# Side-chain chemistry at a minibinder interface with RalR

The target was the endodeoxyribonuclease RalR from Xenorhabdus, or possibly a single domain of it. Its binding site combined a strand bearing acidic and aromatic side chains with nearby loops and a helix. An 84-residue minibinder lay against this surface using its third and fourth helices.

Target sequence: MTVELKPCPFCGSNDLCPDYEDRGTSDEYAAWINCGGCGVDGPVTVWKSSYKDAERAAWELWNKREGK

Starting binder: SRKERAEREVLEALRGAKSIDDVLRAMEDFRNKMLGLVSSPEDRRTVENLSKLIVHKAKRARSVEELKRAAAKSAKIMVDMLLN

In silico complex, binder last:
Amino acid sequence: MTVELKPCPFCGSNDLCPDYEDRGTSDEYAAWINCGGCGVDGPVTVWKSSYKDAERAAWELWNKREGK
Amino acid sequence: SRKERAEREVLEALRGAKSIDDVLRAMEDFRNKMLGLVSSPEDRRTVENLSKLIVHKAKRARSVEELKRAAAKSAKIMVDMLLN
């Protein structure tokens, strides 16, 4: 399934890429979306047990956007 | 396995990398190898996204070593996902 990310709310760029952090293990990840246009990071997810779960959560947080 | 060989090759290339461009070249080669090994659109998207992330990080990397660490982590995630 293809995920459609909304453009960056600050610069309008569609150059969006998931980024992540781990805890030094292969089973704890947090993620967010980074804008390649202006460098802003979206909201950071809670910790997930897999990269794919963290990435999906980051897409959802980005598209929800706090503040409207 | 083919995926383990690809991982070993990229980690060796990253170990020898001395510049940001070396790291980017190593990751591009790895991306192309992984795209030849995976078949599902979802797996291809993961390979593309993790590879693109290294390009994004290169714009802001403070050192070659910082970028090498990020690249190695992304390569491991790609291999682990496809072996699981």

All structures and binding effects here came from computed models of the complex, not from measurements. Each variant was made from the best design so far, called the baseline, and compared with it. Mutations always refer to the binder.

## Helix 3 along the target's strand and helix

The first variant, H56L, replaced a histidine that hydrogen-bonded to target D15 and N34 and rested against D15 and C17. It was predicted to be neutral and was not kept. Leucine only grazed target N34, which suggests that the histidine's hydrogen bonds brought little net gain, as often happens when water can supply the same bonds.

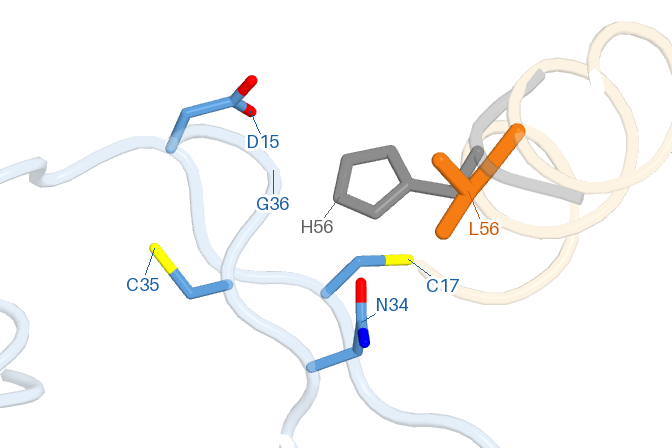
H56L near target D15, C17 and N34, with the old side chain in gray, the new one in orange and target residues in blue. These views use one predicted model apiece and draw its polar contacts as dashes; only those that persist from model to model count as bonds in the text.

Next, E42Y was paired with K57D. Binder E42 had only brushed target K52 and R56, whereas binder K57 formed a salt bridge with target D19. The pair was computed to be strongly unfavorable, and no reliable binding pose emerged. Placing an aspartate opposite target D19 plausibly turned attraction into repulsion, although the bulky tyrosine may have contributed too.

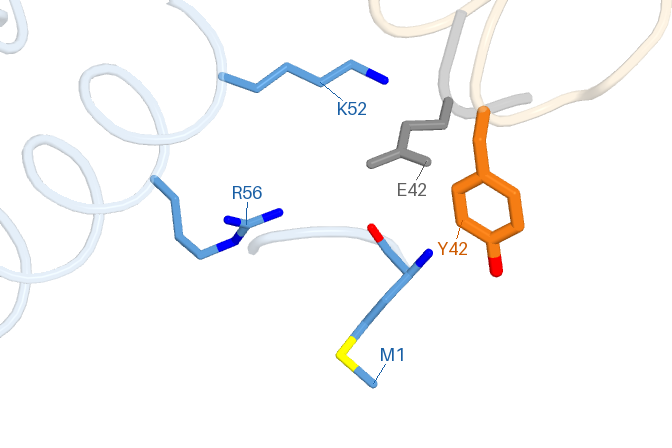
E42Y beside target M1, K52 and R56, with the variant superimposed on the earlier design's pose.

L50V shortened a leucine that sat against the rings of target Y20 and Y51. This variant underperformed in silico. Valine made no lasting target contact, and the hydrogen bond from binder S74 to target Y20 disappeared, although binder R60 gained salt bridges to target D19 and D41. Lost packing may have mattered, as may valine's β-branched shape, which fits poorly in a helix.

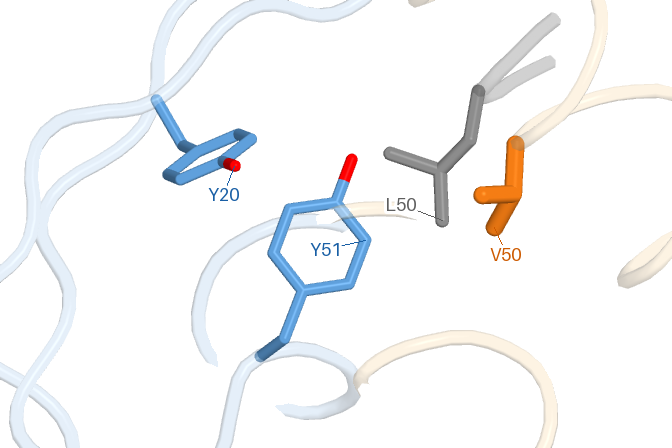
L50V next to target Y20 and Y51.

R45N changed a helix 3 arginine that had no consistent partner on the target. The mutation was predicted to be neutral, so the baseline stood. Asparagine found no partner either, and the position seemed to contribute little in this design.

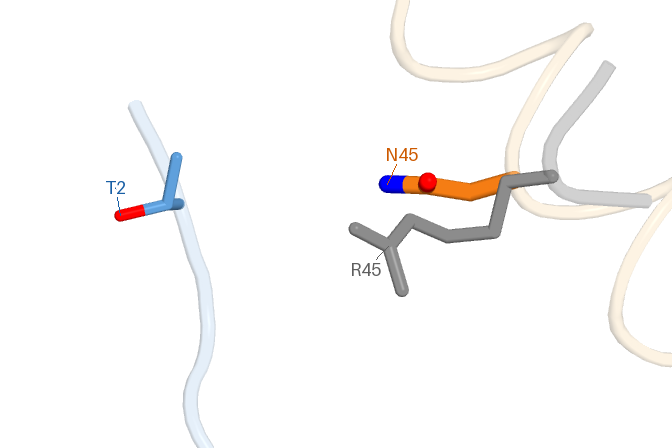
R45N shown with target T2.

R45Q and L50A then changed that unengaged arginine together with the leucine lying against target Y20 and Y51. The variant performed on a par with the baseline in silico and was not adopted. Neither new residue held a target contact, but binder H56 gained packing with target L16 and G36, and binder K59 hydrogen-bonded to the backbone of target G36. These gains, or alanine's preference for helices, may have offset the loss. Side-chain size alone therefore seemed unable to explain the valine result.

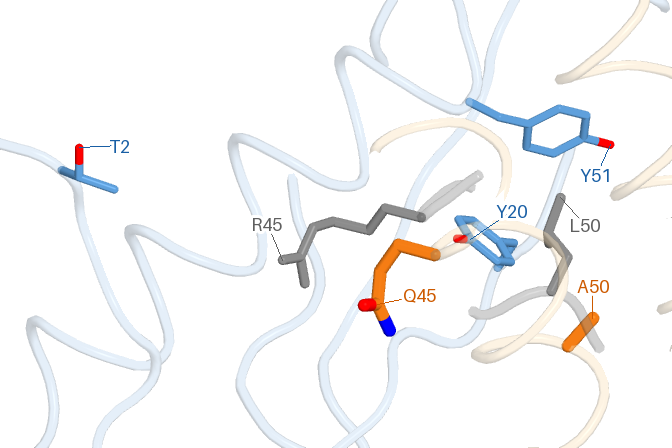
L50A and R45Q with target T2, Y20 and Y51.

## Helix 4 and the charged positions of helix 3

R45E came with I77Q. Binder R45 had no regular contact, while I77, on helix 4, nestled among target Y20, Y29 and Y51. The combination was predicted to be severely deleterious, and the binder could not be placed with confidence. A polar amide may have suited the tyrosine cluster poorly, but its effect could not be separated from the charge reversal at position 45.

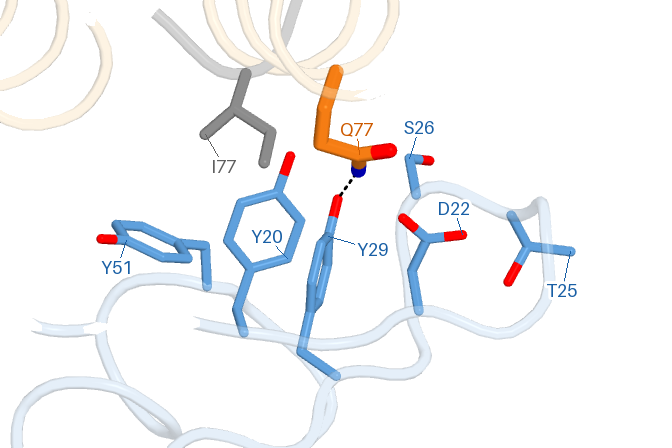
I77Q among target residues including Y20, Y29 and Y51.

K57H and R60K altered the lysine paired with target D19 and an arginine that skimmed target N34, C38 and G39. This variant was computed to be unfavorable, and its pose was uncertain. Histidine is shorter than lysine and mostly uncharged at neutral pH, so a weakened attraction to target D19 was a reasonable explanation, though R60K was not tested alone.

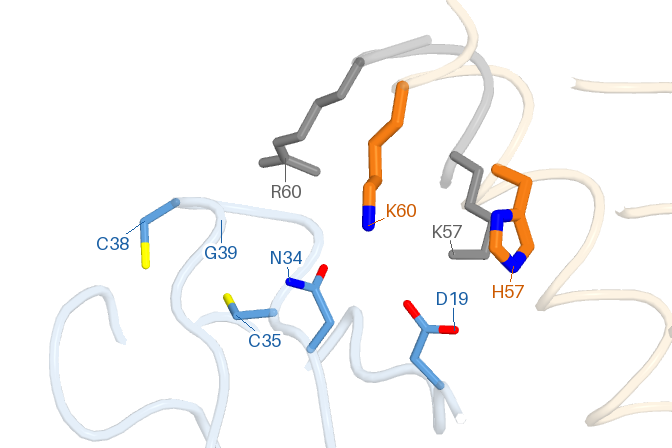
K57H and R60K near target D19, N34, C38 and G39.

K52I replaced a binder lysine with several roles: it formed a salt bridge with target D15, hydrogen-bonded to the backbone of target L16 and lay along target C17. The variant underperformed by a wide margin in silico and gave no dependable pose. Because the mutation was made alone, the loss could be assigned to this position. Isoleucine offers a hydrocarbon surface but has no charged, hydrogen-bonding tip, which was probably what this edge of the target strand required.

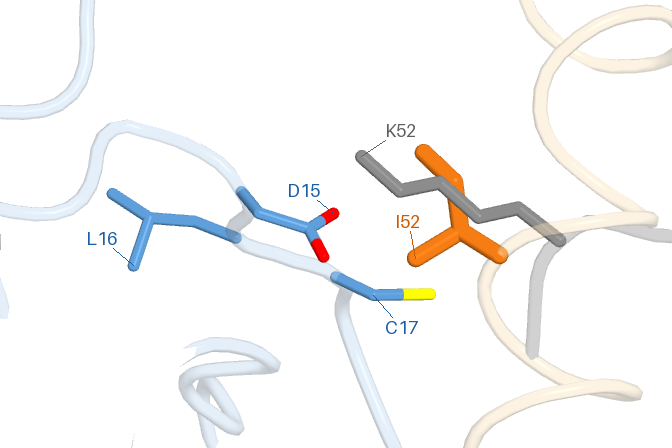
K52I with target D15, L16 and C17, the variant overlaid on the earlier design's pose.

On helix 4, K73F removed a lysine that leaned on target Y20 and paired with target D22. It was predicted to be deleterious, leaving the binding geometry unresolved. Phenylalanine can stack with tyrosine, but any such gain apparently failed to replace a flexible positive charge beside an aspartate.

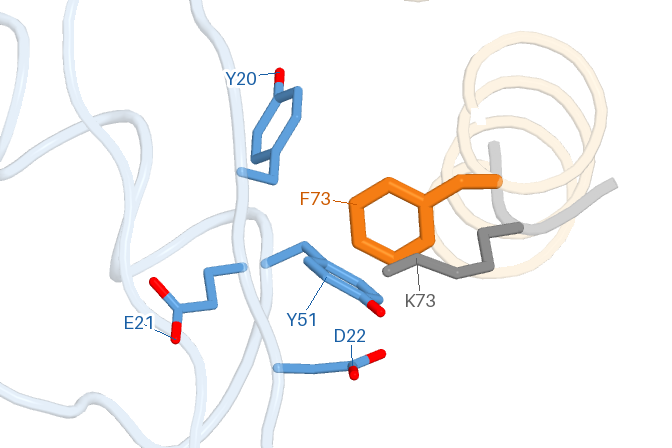
K73F near target Y20, D22 and Y51.

I77A trimmed the isoleucine that contacted target Y20, Y29 and Y51. The change was computed to be neutral and was not carried forward. Alanine still touched target Y20. Binder K73, S74 and M81 lost interactions, while H56 and K59 gained some around target G36, so helix 3 may have compensated for helix 4. A large side chain was evidently dispensable here, suggesting that the R45E/I77Q penalty involved more than lost isoleucine packing.

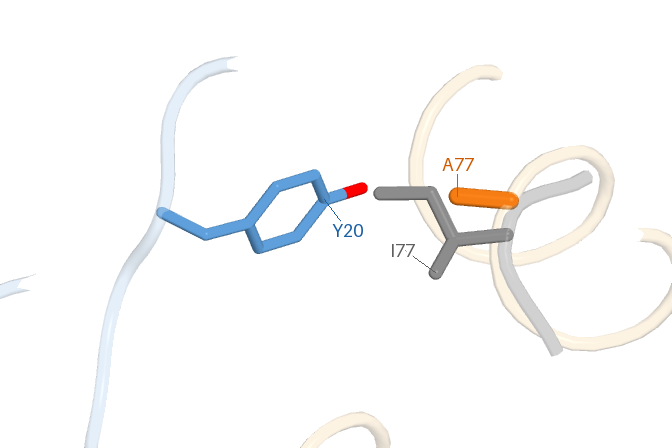
I77A beside target Y20, with the old binder superimposed on the new pose.

Back on helix 3, D43Q neutralized an aspartate that formed a salt bridge with target K52. It was predicted to be neutral, leaving the baseline unchanged. Glutamine made no persistent contact, and binder M81 also lost its packing against target K52. This ion pair seemed to be worth little, perhaps because its attraction barely repaid the cost of displacing water.

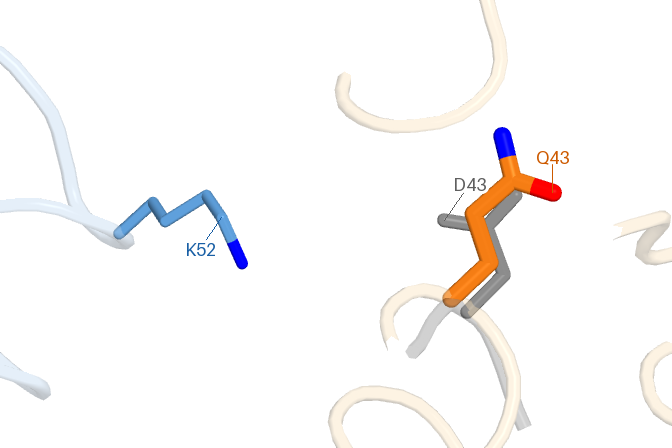
D43Q opposite target K52.

K57T and R60G changed the partner of target D19 and the arginine at the fringe of target N34, C38 and G39. The pair underperformed in silico, with no trustworthy pose. Loss of the positive charge at position 57 was again a likely factor, although threonine and especially glycine could also have destabilized helix 3.

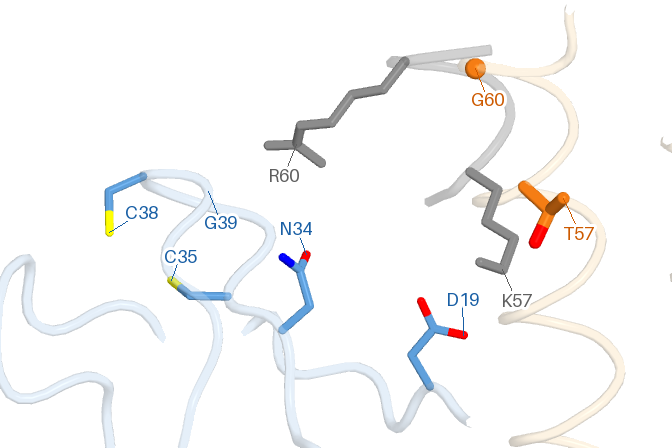
K57T and R60G with target D19, N34, C38 and G39.

## The middle and N-terminal end of helix 3

N49D and L53N changed neighboring turns of the helix. Binder N49 had touched target P18 and hydrogen-bonded to target E55, while binder L53 had covered target C17, D19 and Y20. The variant was computed to be favorable and became the new baseline.

Binder N53 hydrogen-bonded to target D19 and the backbone of P18, so a small amide may have matched this polar stretch of strand better than leucine. Binder D49 lay against target P18 and E55, bringing like charges close together, which offered no obvious benefit. Meanwhile, binder R45 now reached target T2 and the backbone of V3. Neither mutation was tested separately, so the credit belonged to the pair.

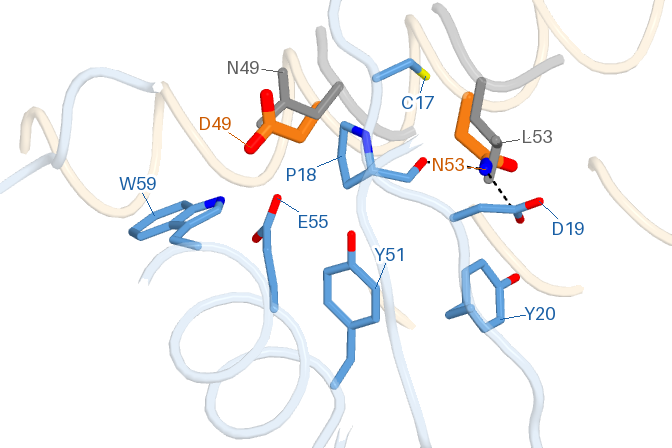
N49D and L53N with target residues including P18, D19, Y20 and E55.

E42D shortened a glutamate that, in the new baseline, rested on target K52 and formed a salt bridge with target R56. It was predicted to be beneficial and joined N49D and L53N in the baseline. Aspartate formed salt bridges with both target K52 and R56 and hydrogen-bonded to the backbone of target M1, although binder R45 lost its packing with target T2. The shorter side chain probably positioned the same charge better, with less flexibility to give up on binding.

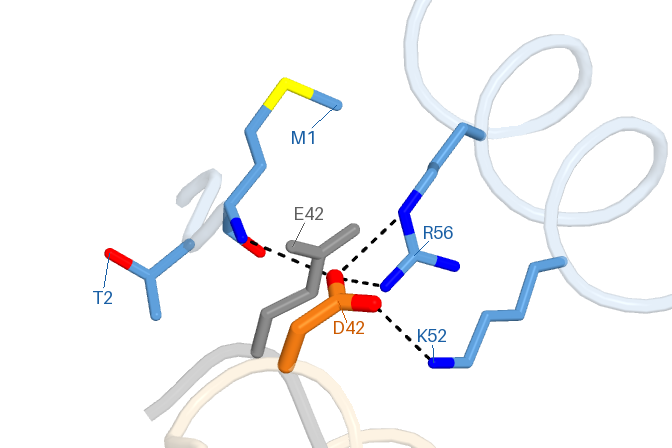
E42D among target M1, T2, K52 and R56.

## The target's tyrosines and flanking charges

L50M and K73H replaced the leucine against target Y20 and Y51 and the lysine paired with target D22. Together they were computed to be highly unfavorable. Methionine reached only target Y20, and histidine made just glancing contact with target D22 and Y51. Farther away, binder D42 and D43 lost their salt bridges to target K52, while binder H56 gained contacts. This pattern suggested a shift across the interface, to which either mutation could have contributed.

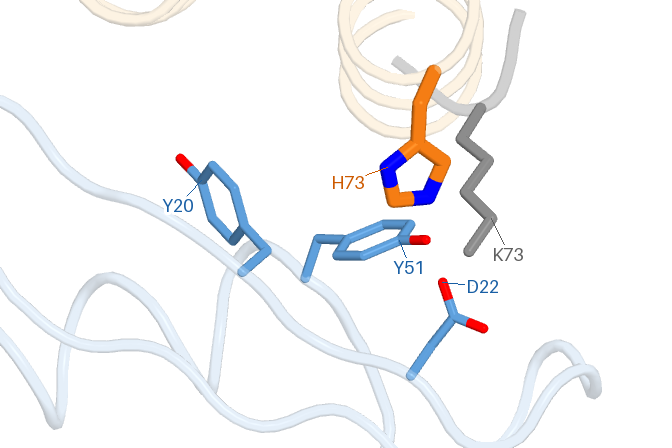
K73H near target Y20, D22 and Y51.

D42W exchanged the aspartate that engaged target K52, R56 and the M1 backbone for a large aromatic residue. The variant underperformed the baseline in silico. Tryptophan spread over target M1, T2, R56 and W59, but the salt bridges and hydrogen bond were gone. At this basic patch, complementary charge appeared to be worth more than added packing.

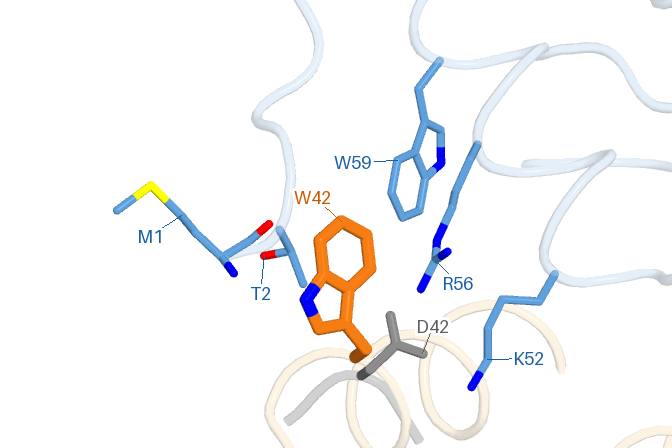
D42W with target M1, T2, K52, R56 and W59.

K52A and K57A truncated the binder lysines that paired with target D15 and D19, respectively, the former also contacting target L16 and C17. The variant was predicted to be strongly deleterious, and no convincing complex was obtained. The individual effects were not separable, but the result agreed with every earlier replacement of these lysines, suggesting that they held helix 3 along the target's acidic stretch.

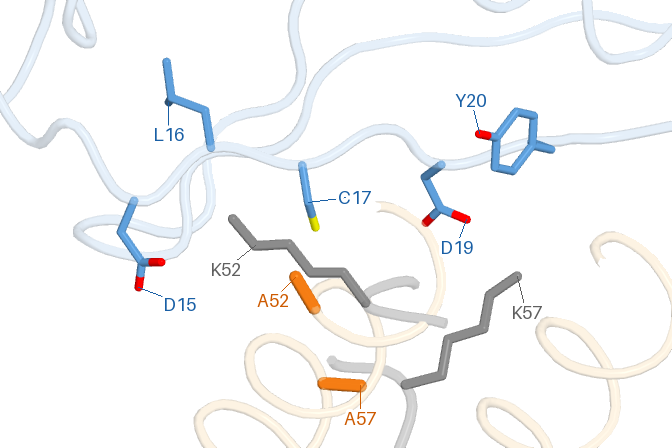
K52A and K57A beside target D15, L16, C17 and D19.

## The whole interface

The best design overall carried E42D, N49D and L53N. It far outperformed the starting binder in silico, and its interface was predicted with confidence.

Final binder: SRKERAEREVLEALRGAKSIDDVLRAMEDFRNKMLGLVSSPDDRRTVEDLSKNIVHKAKRARSVEELKRAAAKSAKIMVDMLLN

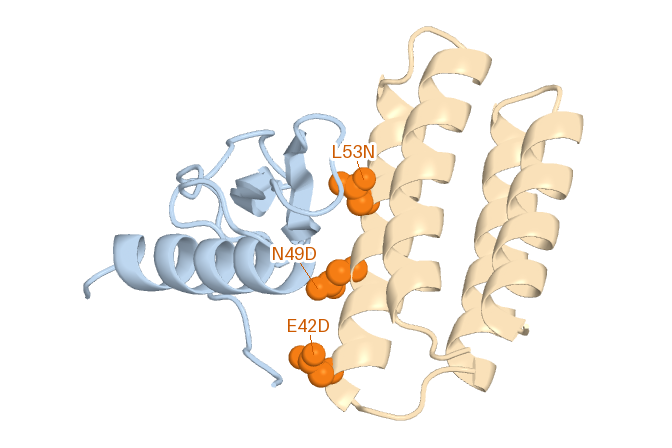
The final complex, with the target in pale blue, the binder in pale orange and the side chains changed by E42D, N49D and L53N as orange spheres.

The predictions favored a helix 3 whose charges complemented the target's. That meant lysines at binder positions 52 and 57, facing target D15 and D19, and a short acid at position 42, facing target K52 and R56. Single mutations supported the choices at 42 and 52, whereas the case for 57 rested on paired ones. In the middle of the helix, D49 and N53 were favored together, with the asparagine hydrogen-bonding to the target strand.

On helix 4, the models preferred a lysine at position 73 opposite target D22. Binder L50 and I77 covered the target's tyrosines, although alanine was tolerated at either position in the starting design, in the case of L50 alongside R45Q. Binder positions 43, 45 and 56 also accepted substitutions in that background.

The predictions argued against removing the lysines that faced target aspartates, placing valine at binder position 50, or trading salt bridges for aromatic bulk at 42 or 73. Methionine at 50 and glutamine at 77 remained suspect, but each was seen only alongside another mutation.